# Reading a nanobody interface on an NTF2 family protein

The target is a nuclear transport factor 2 (NTF2) family protein from Actinomycetes, possibly a single domain of it. Its site includes a strand and loop running from F38 to D47, a helical stretch from T50 to S57, and hydrophobic residues such as F16, L60, F62 and L96.

Target sequence: MTNHESVSLDAAESRFQDALRRNDLEELDGLLHENVRFVGPDGMTIDKATDLAAHRSGSLVFAEVFELQREVQVFDSVGVTRATLRLVGEAGGERLDADLAYTRTWQKLHDTWTIVAAHGSVVPRREQRHPS

Starting nanobody, 121 residues: QVQLVESGGGLVQPGGSLRLSCAASGIDVSVSIMGWYRQAPGKQRELVARSLNGYPINYADSVKGRFTISRDNDKSTVYLQMNSLKPEDTAVYYCNINIYFGSAGVNVESWGQGTQVTVSS

In silico complex, binder last:
Amino acid sequence: MTNHESVSLDAAESRFQDALRRNDLEELDGLLHENVRFVGPDGMTIDKATDLAAHRSGSLVFAEVFELQREVQVFDSVGVTRATLRLVGEAGGERLDADLAYTRTWQKLHDTWTIVAAHGSVVPRREQRHPS
Amino acid sequence: QVQLVESGGGLVQPGGSLRLSCAASGIDVSVSIMGWYRQAPGKQRELVARSLNGYPINYADSVKGRFTISRDNDKSTVYLQMNSLKPEDTAVYYCNINIYFGSAGVNVESWGQGTQVTVSS
């Protein structure tokens, strides 16, 4: 049971990352729970409609969404994915080139996984140490 | 490219009123966190008022009941109505906009160049 649901959640996580990479609003809409909430860097909470409209604006464009690491945990109908992604692109006309570590909480309902909460944090890149 | 232009500042006597405007381009203001900050000489920049989707969400205690933030999505403009102005409101006022891509964990932030408000007797 756990292995089967873990594989299915793995596929959902992969679909989500691909939807971000392609700015696929229909896929993002389908993978986000209607009541999902995101907490921003200033503590502000935004809802699904606001998140999708932000993506629709075209202010964030990825050239690369590359996964460095992933962990998946399934607790019956609740799942947690943790991933570190390398993001390259443009945000608001400025270069984006960063690694972010994510925690995503998922709910399974009627054999469909949707995200109910998520947060990402910028992390330093270990591979860029100064030689000295 | 996001650009913010403030206007509506000026010199006013105590008790007077001003309406600041912030015109935004290159970004969808209807989905943004928009705010007004101010900075007096020698002081740190401080939050004055902030809204999300046209709903006020924060006011500094020093301006509550006197200032009102609002938005006109049709004109991509956010406003700060300032009533009952006091000398301590003297500062450069800055418009700020954020778009938080919650599903991507990415924040886009932009600041205007500021508009001077001077309240003097």

All structures and binding effects here are a model's plausible estimates, not measurements. Numbering is sequential along each chain, with no antibody scheme. Target residues are marked as such, and all others are the nanobody's. Each trial is compared with the parent sequence, the best design up to that point.

## Trial 1: A104->D/G105->D

Problem: What happens when two small CDR3 residues become aspartates?

Solution: Computed binding goes down sharply. In the parent sequence, A104 makes a backbone hydrogen bond to target Y102, and G105 grazes target L100 and Y102. The variant cannot be placed reliably, perhaps because two charges are costly in such nonpolar surroundings.

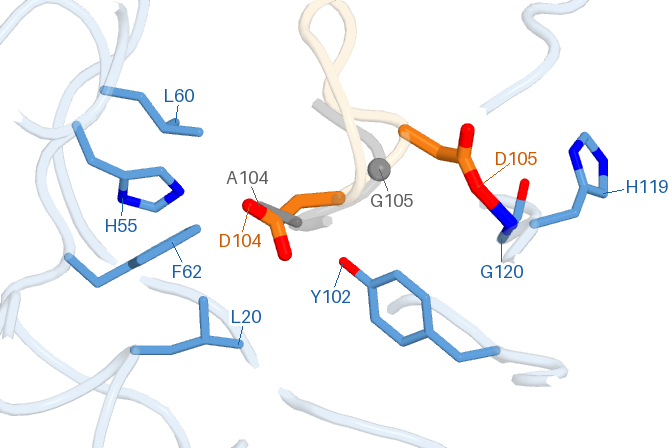
A104->D/G105->D near target L60, F62 and Y102, with old side chains gray, new ones orange and target residues blue. Only one of the repeated predictions is pictured each time, with dashes for its possible hydrogen bonds; some don't hold up in repeat predictions, and the text doesn't count them.

## Trial 2: F101->Y/G102->Y

Problem: How do two adjacent tyrosines fare in CDR3?

Solution: The modelled interaction gets much weaker. Residue 101 still lies against target A54, H55 and L60 and now hydrogen-bonds to target S59. The ring at 102 reaches target F38, G40 and I46, but Y100 loses target V39 and I46. The rings at 100 and 102 may compete for one surface.

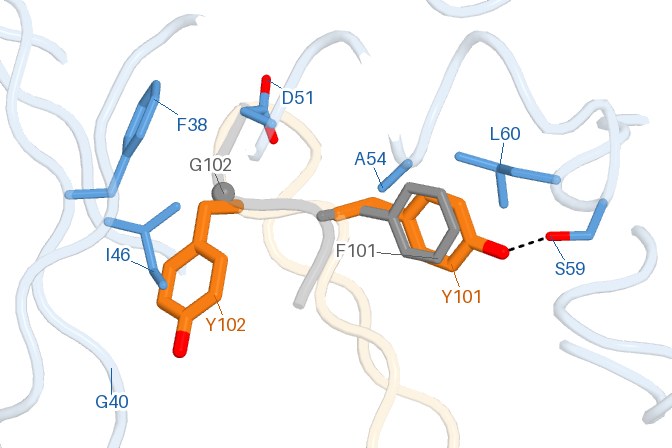
F101->Y/G102->Y with target F38, I46, S59 and L60.

## Trial 3: R50->G/I57->M/G102->N

Problem: What follows from two CDR2 edits plus an asparagine in CDR3?

Solution: The combination is computed to be strongly unfavorable. Glycine removes R50's salt bridge to target D42, and methionine fails to keep I57's contact with target M44. N102 adds packing against target F38 and I46. The CDR2 losses are a plausible cause, though no edit is tested alone.

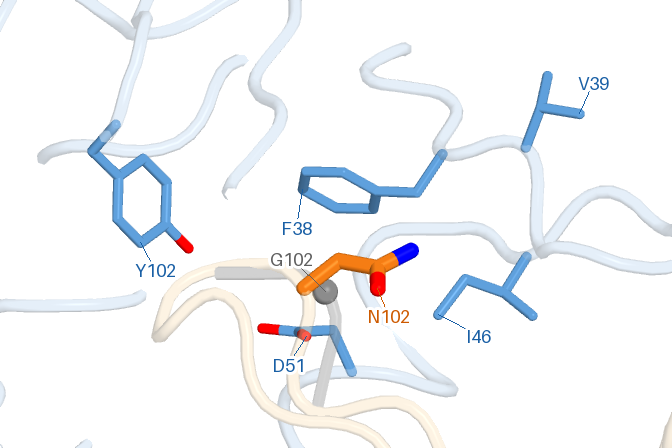
G102->N beside target F38, I46 and D51.

## Trial 4: Y100->Q/A104->S/V106->I

Problem: What is the net effect of these three CDR3 edits?

Solution: Computed binding is essentially unchanged. Y100 spans target V39, G40, P41 and I46, whereas glutamine reaches only the last. S104 gains target F62, and the larger I106 adds target L87, L96 and L100 to valine's contact with target L60. Gains and losses may cancel, and the parent sequence stays.

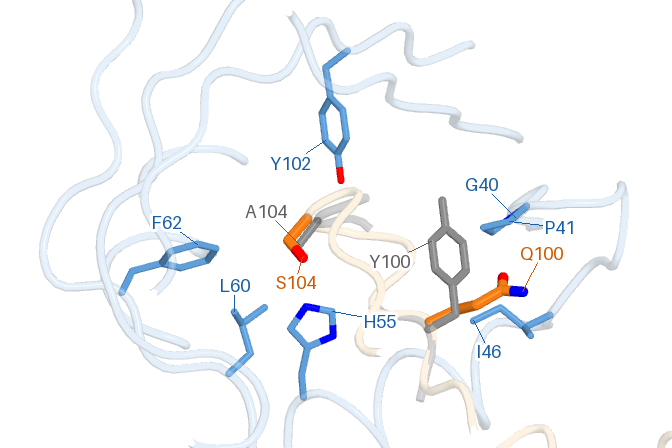
Y100->Q/A104->S among target P41, I46 and F62.

## Trial 5: F101->M/S103->Q

Problem: How does CDR3 respond to two long, flexible side chains?

Solution: Computed binding drops steeply. In the parent sequence, F101 rests on target A54, H55, S59 and L60, while S103 sits against target F16 and F38 and hydrogen-bonds to target D51 and H55. No dependable placement emerges for the variant. Glutamine may overfill serine's space, or methionine may poorly replace a flat ring.

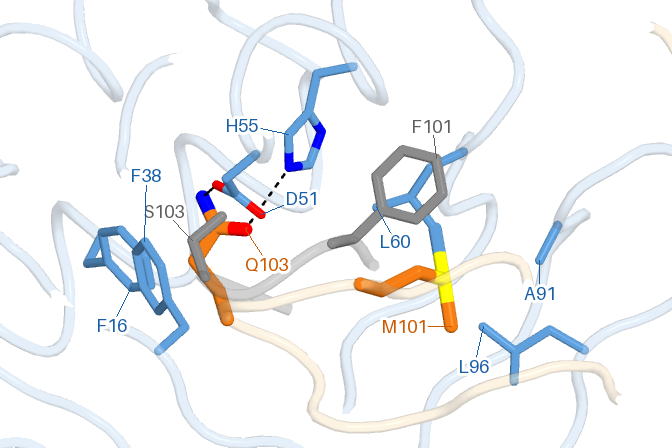
F101->M/S103->Q near target F16, D51, H55 and L60.

## Trial 6: N58->Q/G102->A

Problem: What does adding one carbon each in CDR2 and CDR3 do?

Solution: The modelled interaction gets stronger. A102 keeps glycine's backbone hydrogen bond to target D51, and its methyl group adds packing against target F38, I46 and D51. Neither residue at 58 has a lasting target contact, but nearby Y55 gains hydrogen bonds to target D47 and T50. Either edit could be responsible, and both enter the parent sequence.

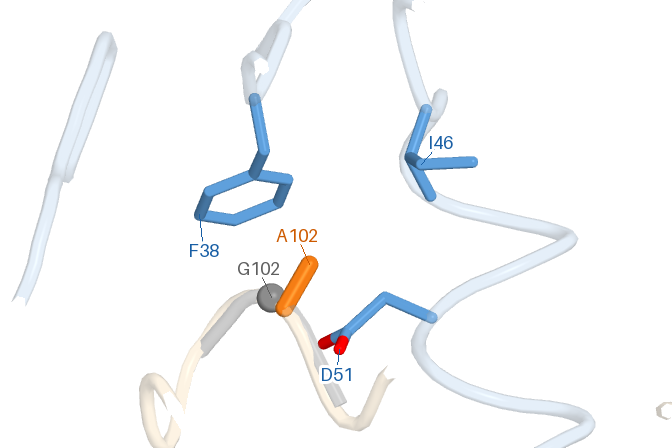
G102->A beside target F38, I46 and D51.

## Trial 7: D28->L/A102->F/G105->S

Problem: How does a leucine in CDR1 fare alongside two larger CDR3 residues?

Solution: Computed binding goes down. Residue 28 touches target S57 either way, and S105 gains a hydrogen bond to the backbone of target G120. F102 covers target F38, G40 and I46, while Y100 loses the latter two. As in trial 2, one ring seems to displace the other.

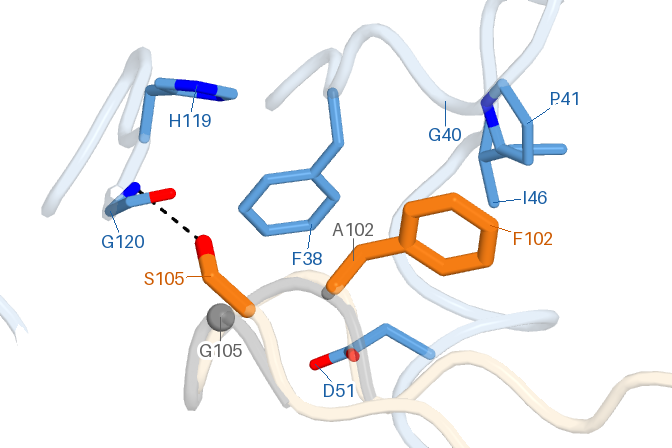
A102->F/G105->S with target F38, G40, I46 and G120.

## Trial 8: Y55->G/S103->T

Problem: What results from removing a CDR2 ring and adding a methyl group in CDR3?

Solution: The pair is computed to be unfavorable. Glycine gives up Y55's hydrogen bonds to target D47 and T50. Branched T103 still bonds to target D51, but lacks serine's bond to target H55 and its packing on target L32 and F38. Either loss could account for the decline.

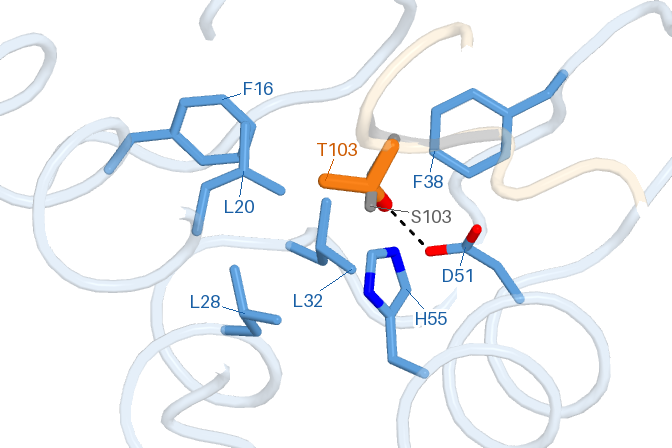
S103->T among target F16, F38, D51 and H55.

## Trial 9: Y100->P/A102->Y

Problem: What if the tyrosine moves two places along CDR3, leaving a proline behind?

Solution: The modelled interaction holds about level. P100 retains only target I46, while the ring at 102 spreads over target F38, V39, G40, P41 and I46, largely replacing Y100. This suggests that the surface accommodates one ring from either position. The parent sequence is kept.

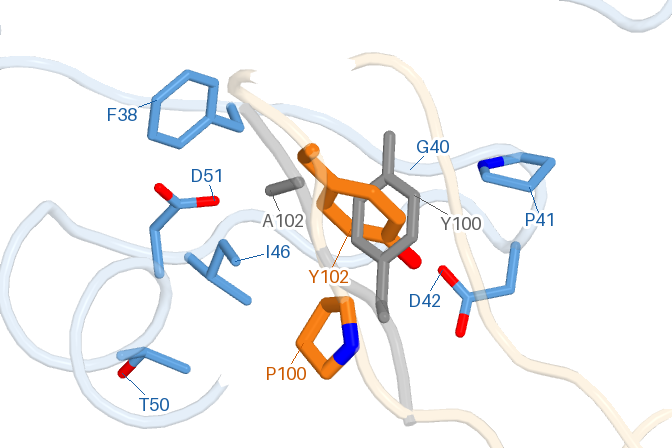
Y100->P/A102->Y over target F38, G40, P41 and I46.

## Trial 10: A102->G/N107->Y

Problem: What comes of restoring glycine at 102 and placing a tyrosine later in CDR3?

Solution: Computed binding goes up. G102 loses the methyl contacts but keeps its backbone bond to target D51, and Y100 now reaches target F38. Where N107 only brushes target P41, Y107 packs against it, and aromatic rings often pair well with proline. R50 and N98 also gain hydrogen bonds to target D42. Both edits carry forward, their separate contributions unresolved.

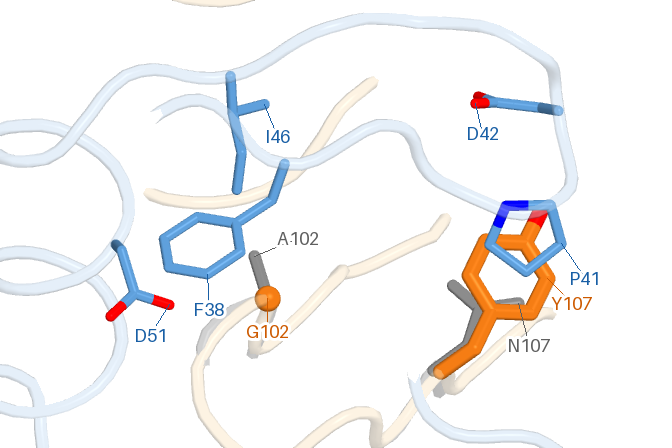
A102->G/N107->Y with target F38, P41, D42 and D51.

## Trial 11: Y55->M/A104->L

Problem: How do aliphatic replacements fare at these CDR2 and CDR3 positions?

Solution: The modelled interaction becomes far weaker, and the nanobody shifts. Methionine cannot supply Y55's side-chain hydrogen bonds to target D47 and T50, and it loses the packing on target M44 and I46. L104 reaches target L20, H55 and L100 but gives up alanine's backbone bond to target Y102. A lost anchor, added bulk or both may drive the shift.

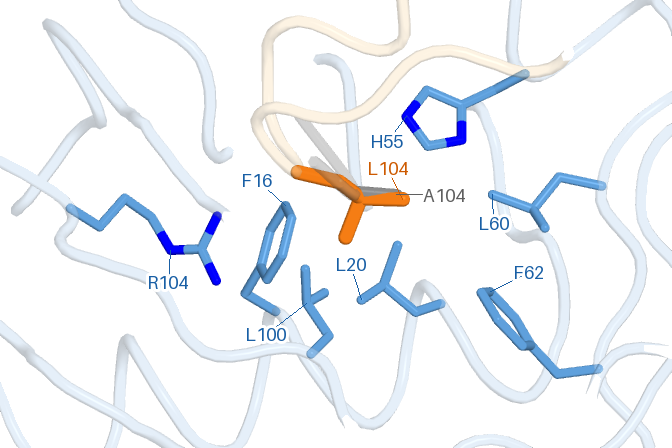
A104->L among target L20, H55 and L100.

## Trial 12: Y100->L/F101->Y

Problem: What happens when the two neighboring CDR3 aromatics change together?

Solution: Computed binding falls. Leucine keeps target G40 and I46 but leaves target F38, V39 and P41. Y101 hydrogen-bonds to target S59 and the backbone of target G92, yet loses phenylalanine's contact with target H55. The new polar bonds apparently do not repay the lost packing.

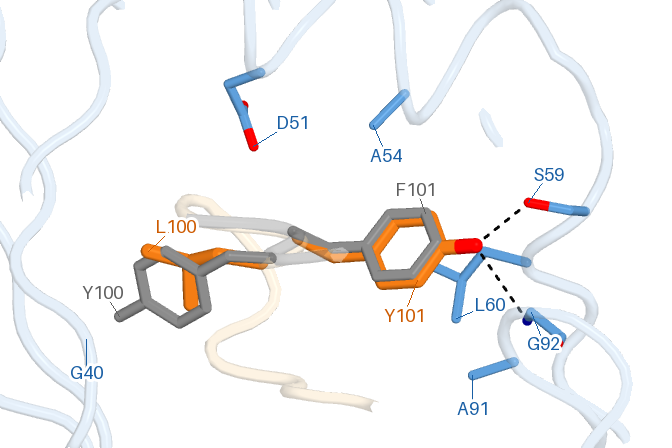
Y100->L/F101->Y near target G40, S59, L60 and G92.

## Trial 13: L52->I/G102->Y

Problem: What does a leucine isomer in CDR2 do together with tyrosine at 102?

Solution: This pairing is computed to be highly unfavorable. Residue 52 touches target M44 before and after. The new ring covers target F38, V39, G40 and I46, while R50 loses its bond to the backbone of target D42 and Y55 its bond to target T50. Unlike in trial 9, Y100 remains, so crowding is a likely explanation.

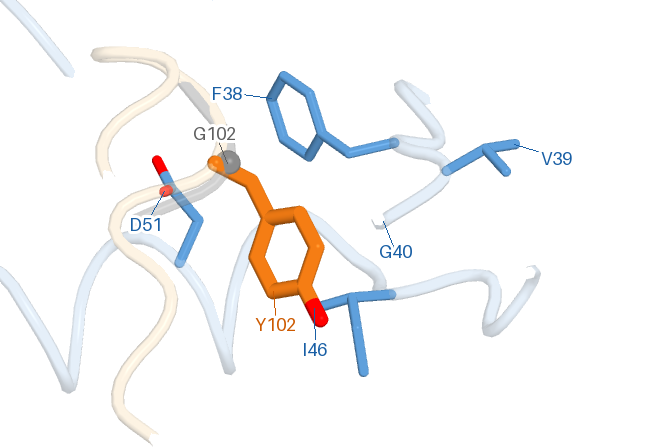
G102->Y against target F38, V39, G40 and I46.

## Trial 14: G26->Y/R50->G

Problem: What is the effect of adding a ring in CDR1 and removing a charge in CDR2?

Solution: Computed binding goes down a long way. G26 only skims target G92, and tyrosine finds no stable partner. G50 forfeits arginine's salt bridge and hydrogen bond to target D42 and its packing on target M44, while Y55 also loses contacts. Together with trial 3, this points to R50 as an anchor.

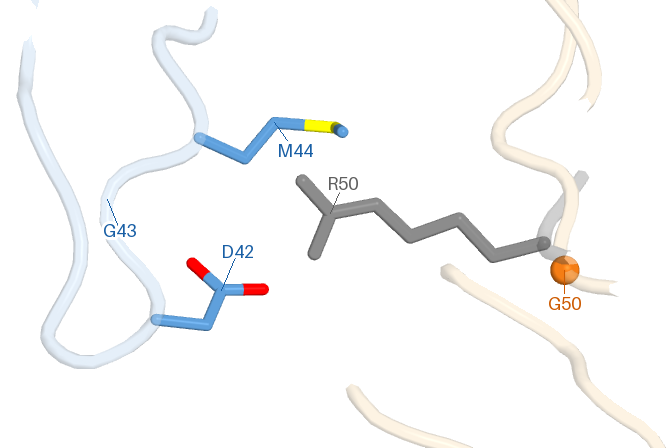
R50->G beside target D42, G43 and M44.

## Trial 15: I33->V/A104->S/V106->I

Problem: How does a smaller CDR1 residue combine with two slightly larger ones in CDR3?

Solution: The modelled interaction strengthens, and all three edits are kept. V33 preserves isoleucine's contact with target M44. S104 retains the backbone bond to target Y102 and adds target F62. Where valine touches only target L96, I106 also reaches target L60 and L100. The same CDR3 pair appears in trial 4, so keeping Y100 may let its benefit show, although other positions differ too.

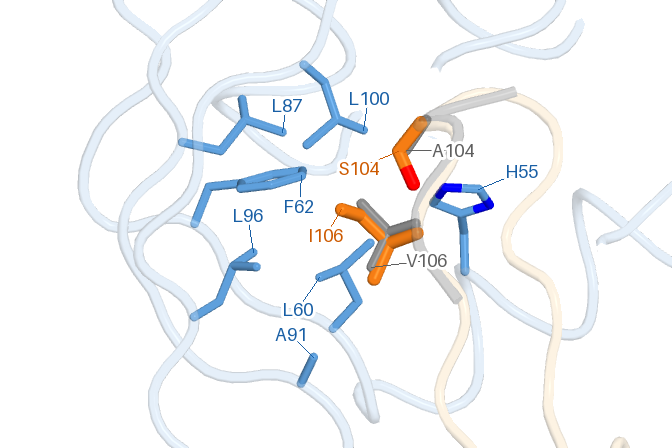
A104->S/V106->I among target L60, F62, L96 and L100.

## The resulting design

The best design comes from trial 15 and carries I33->V/N58->Q/A104->S/V106->I/N107->Y. Its computed binding is far stronger than that of the starting nanobody, and its interface is predicted with confidence.

Resulting sequence: QVQLVESGGGLVQPGGSLRLSCAASGIDVSVSVMGWYRQAPGKQRELVARSLNGYPIQYADSVKGRFTISRDNDKSTVYLQMNSLKPEDTAVYYCNINIYFGSSGIYVESWGQGTQVTVSS

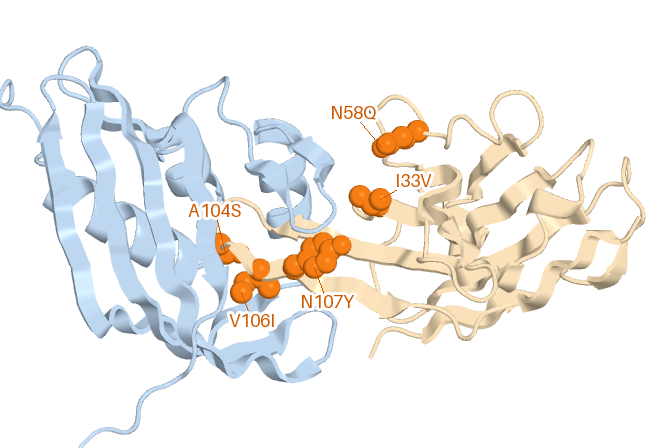
The whole complex, with the target pale blue, the nanobody pale orange and side chains that differ from the start as orange spheres.

## What this target wants

CDR3 carries most of the modelled interface. The predictions favor one aromatic ring over target F38 to P41, supplied here by Y100, and phenylalanine at 101 against target A54, H55 and L60. Beside Y100, position 102 does best as glycine or alanine, with its backbone bonded to target D51. Serine suits 103, where it also bonds to target D51, and a small residue suits 104. Isoleucine at 106 meets the target's leucine cluster, and tyrosine at 107 covers target P41.

In CDR2, the predictions favor arginine at 50 opposite target D42, and tyrosine at 55 for both packing and hydrogen bonds to target D47 and T50.

Since every trial combines edits, these preferences are inferences. The predictions argue against rings at both 100 and 102, larger side chains at 103, leucine at 104, paired aspartates at 104 and 105, and replacing R50, Y55 or F101.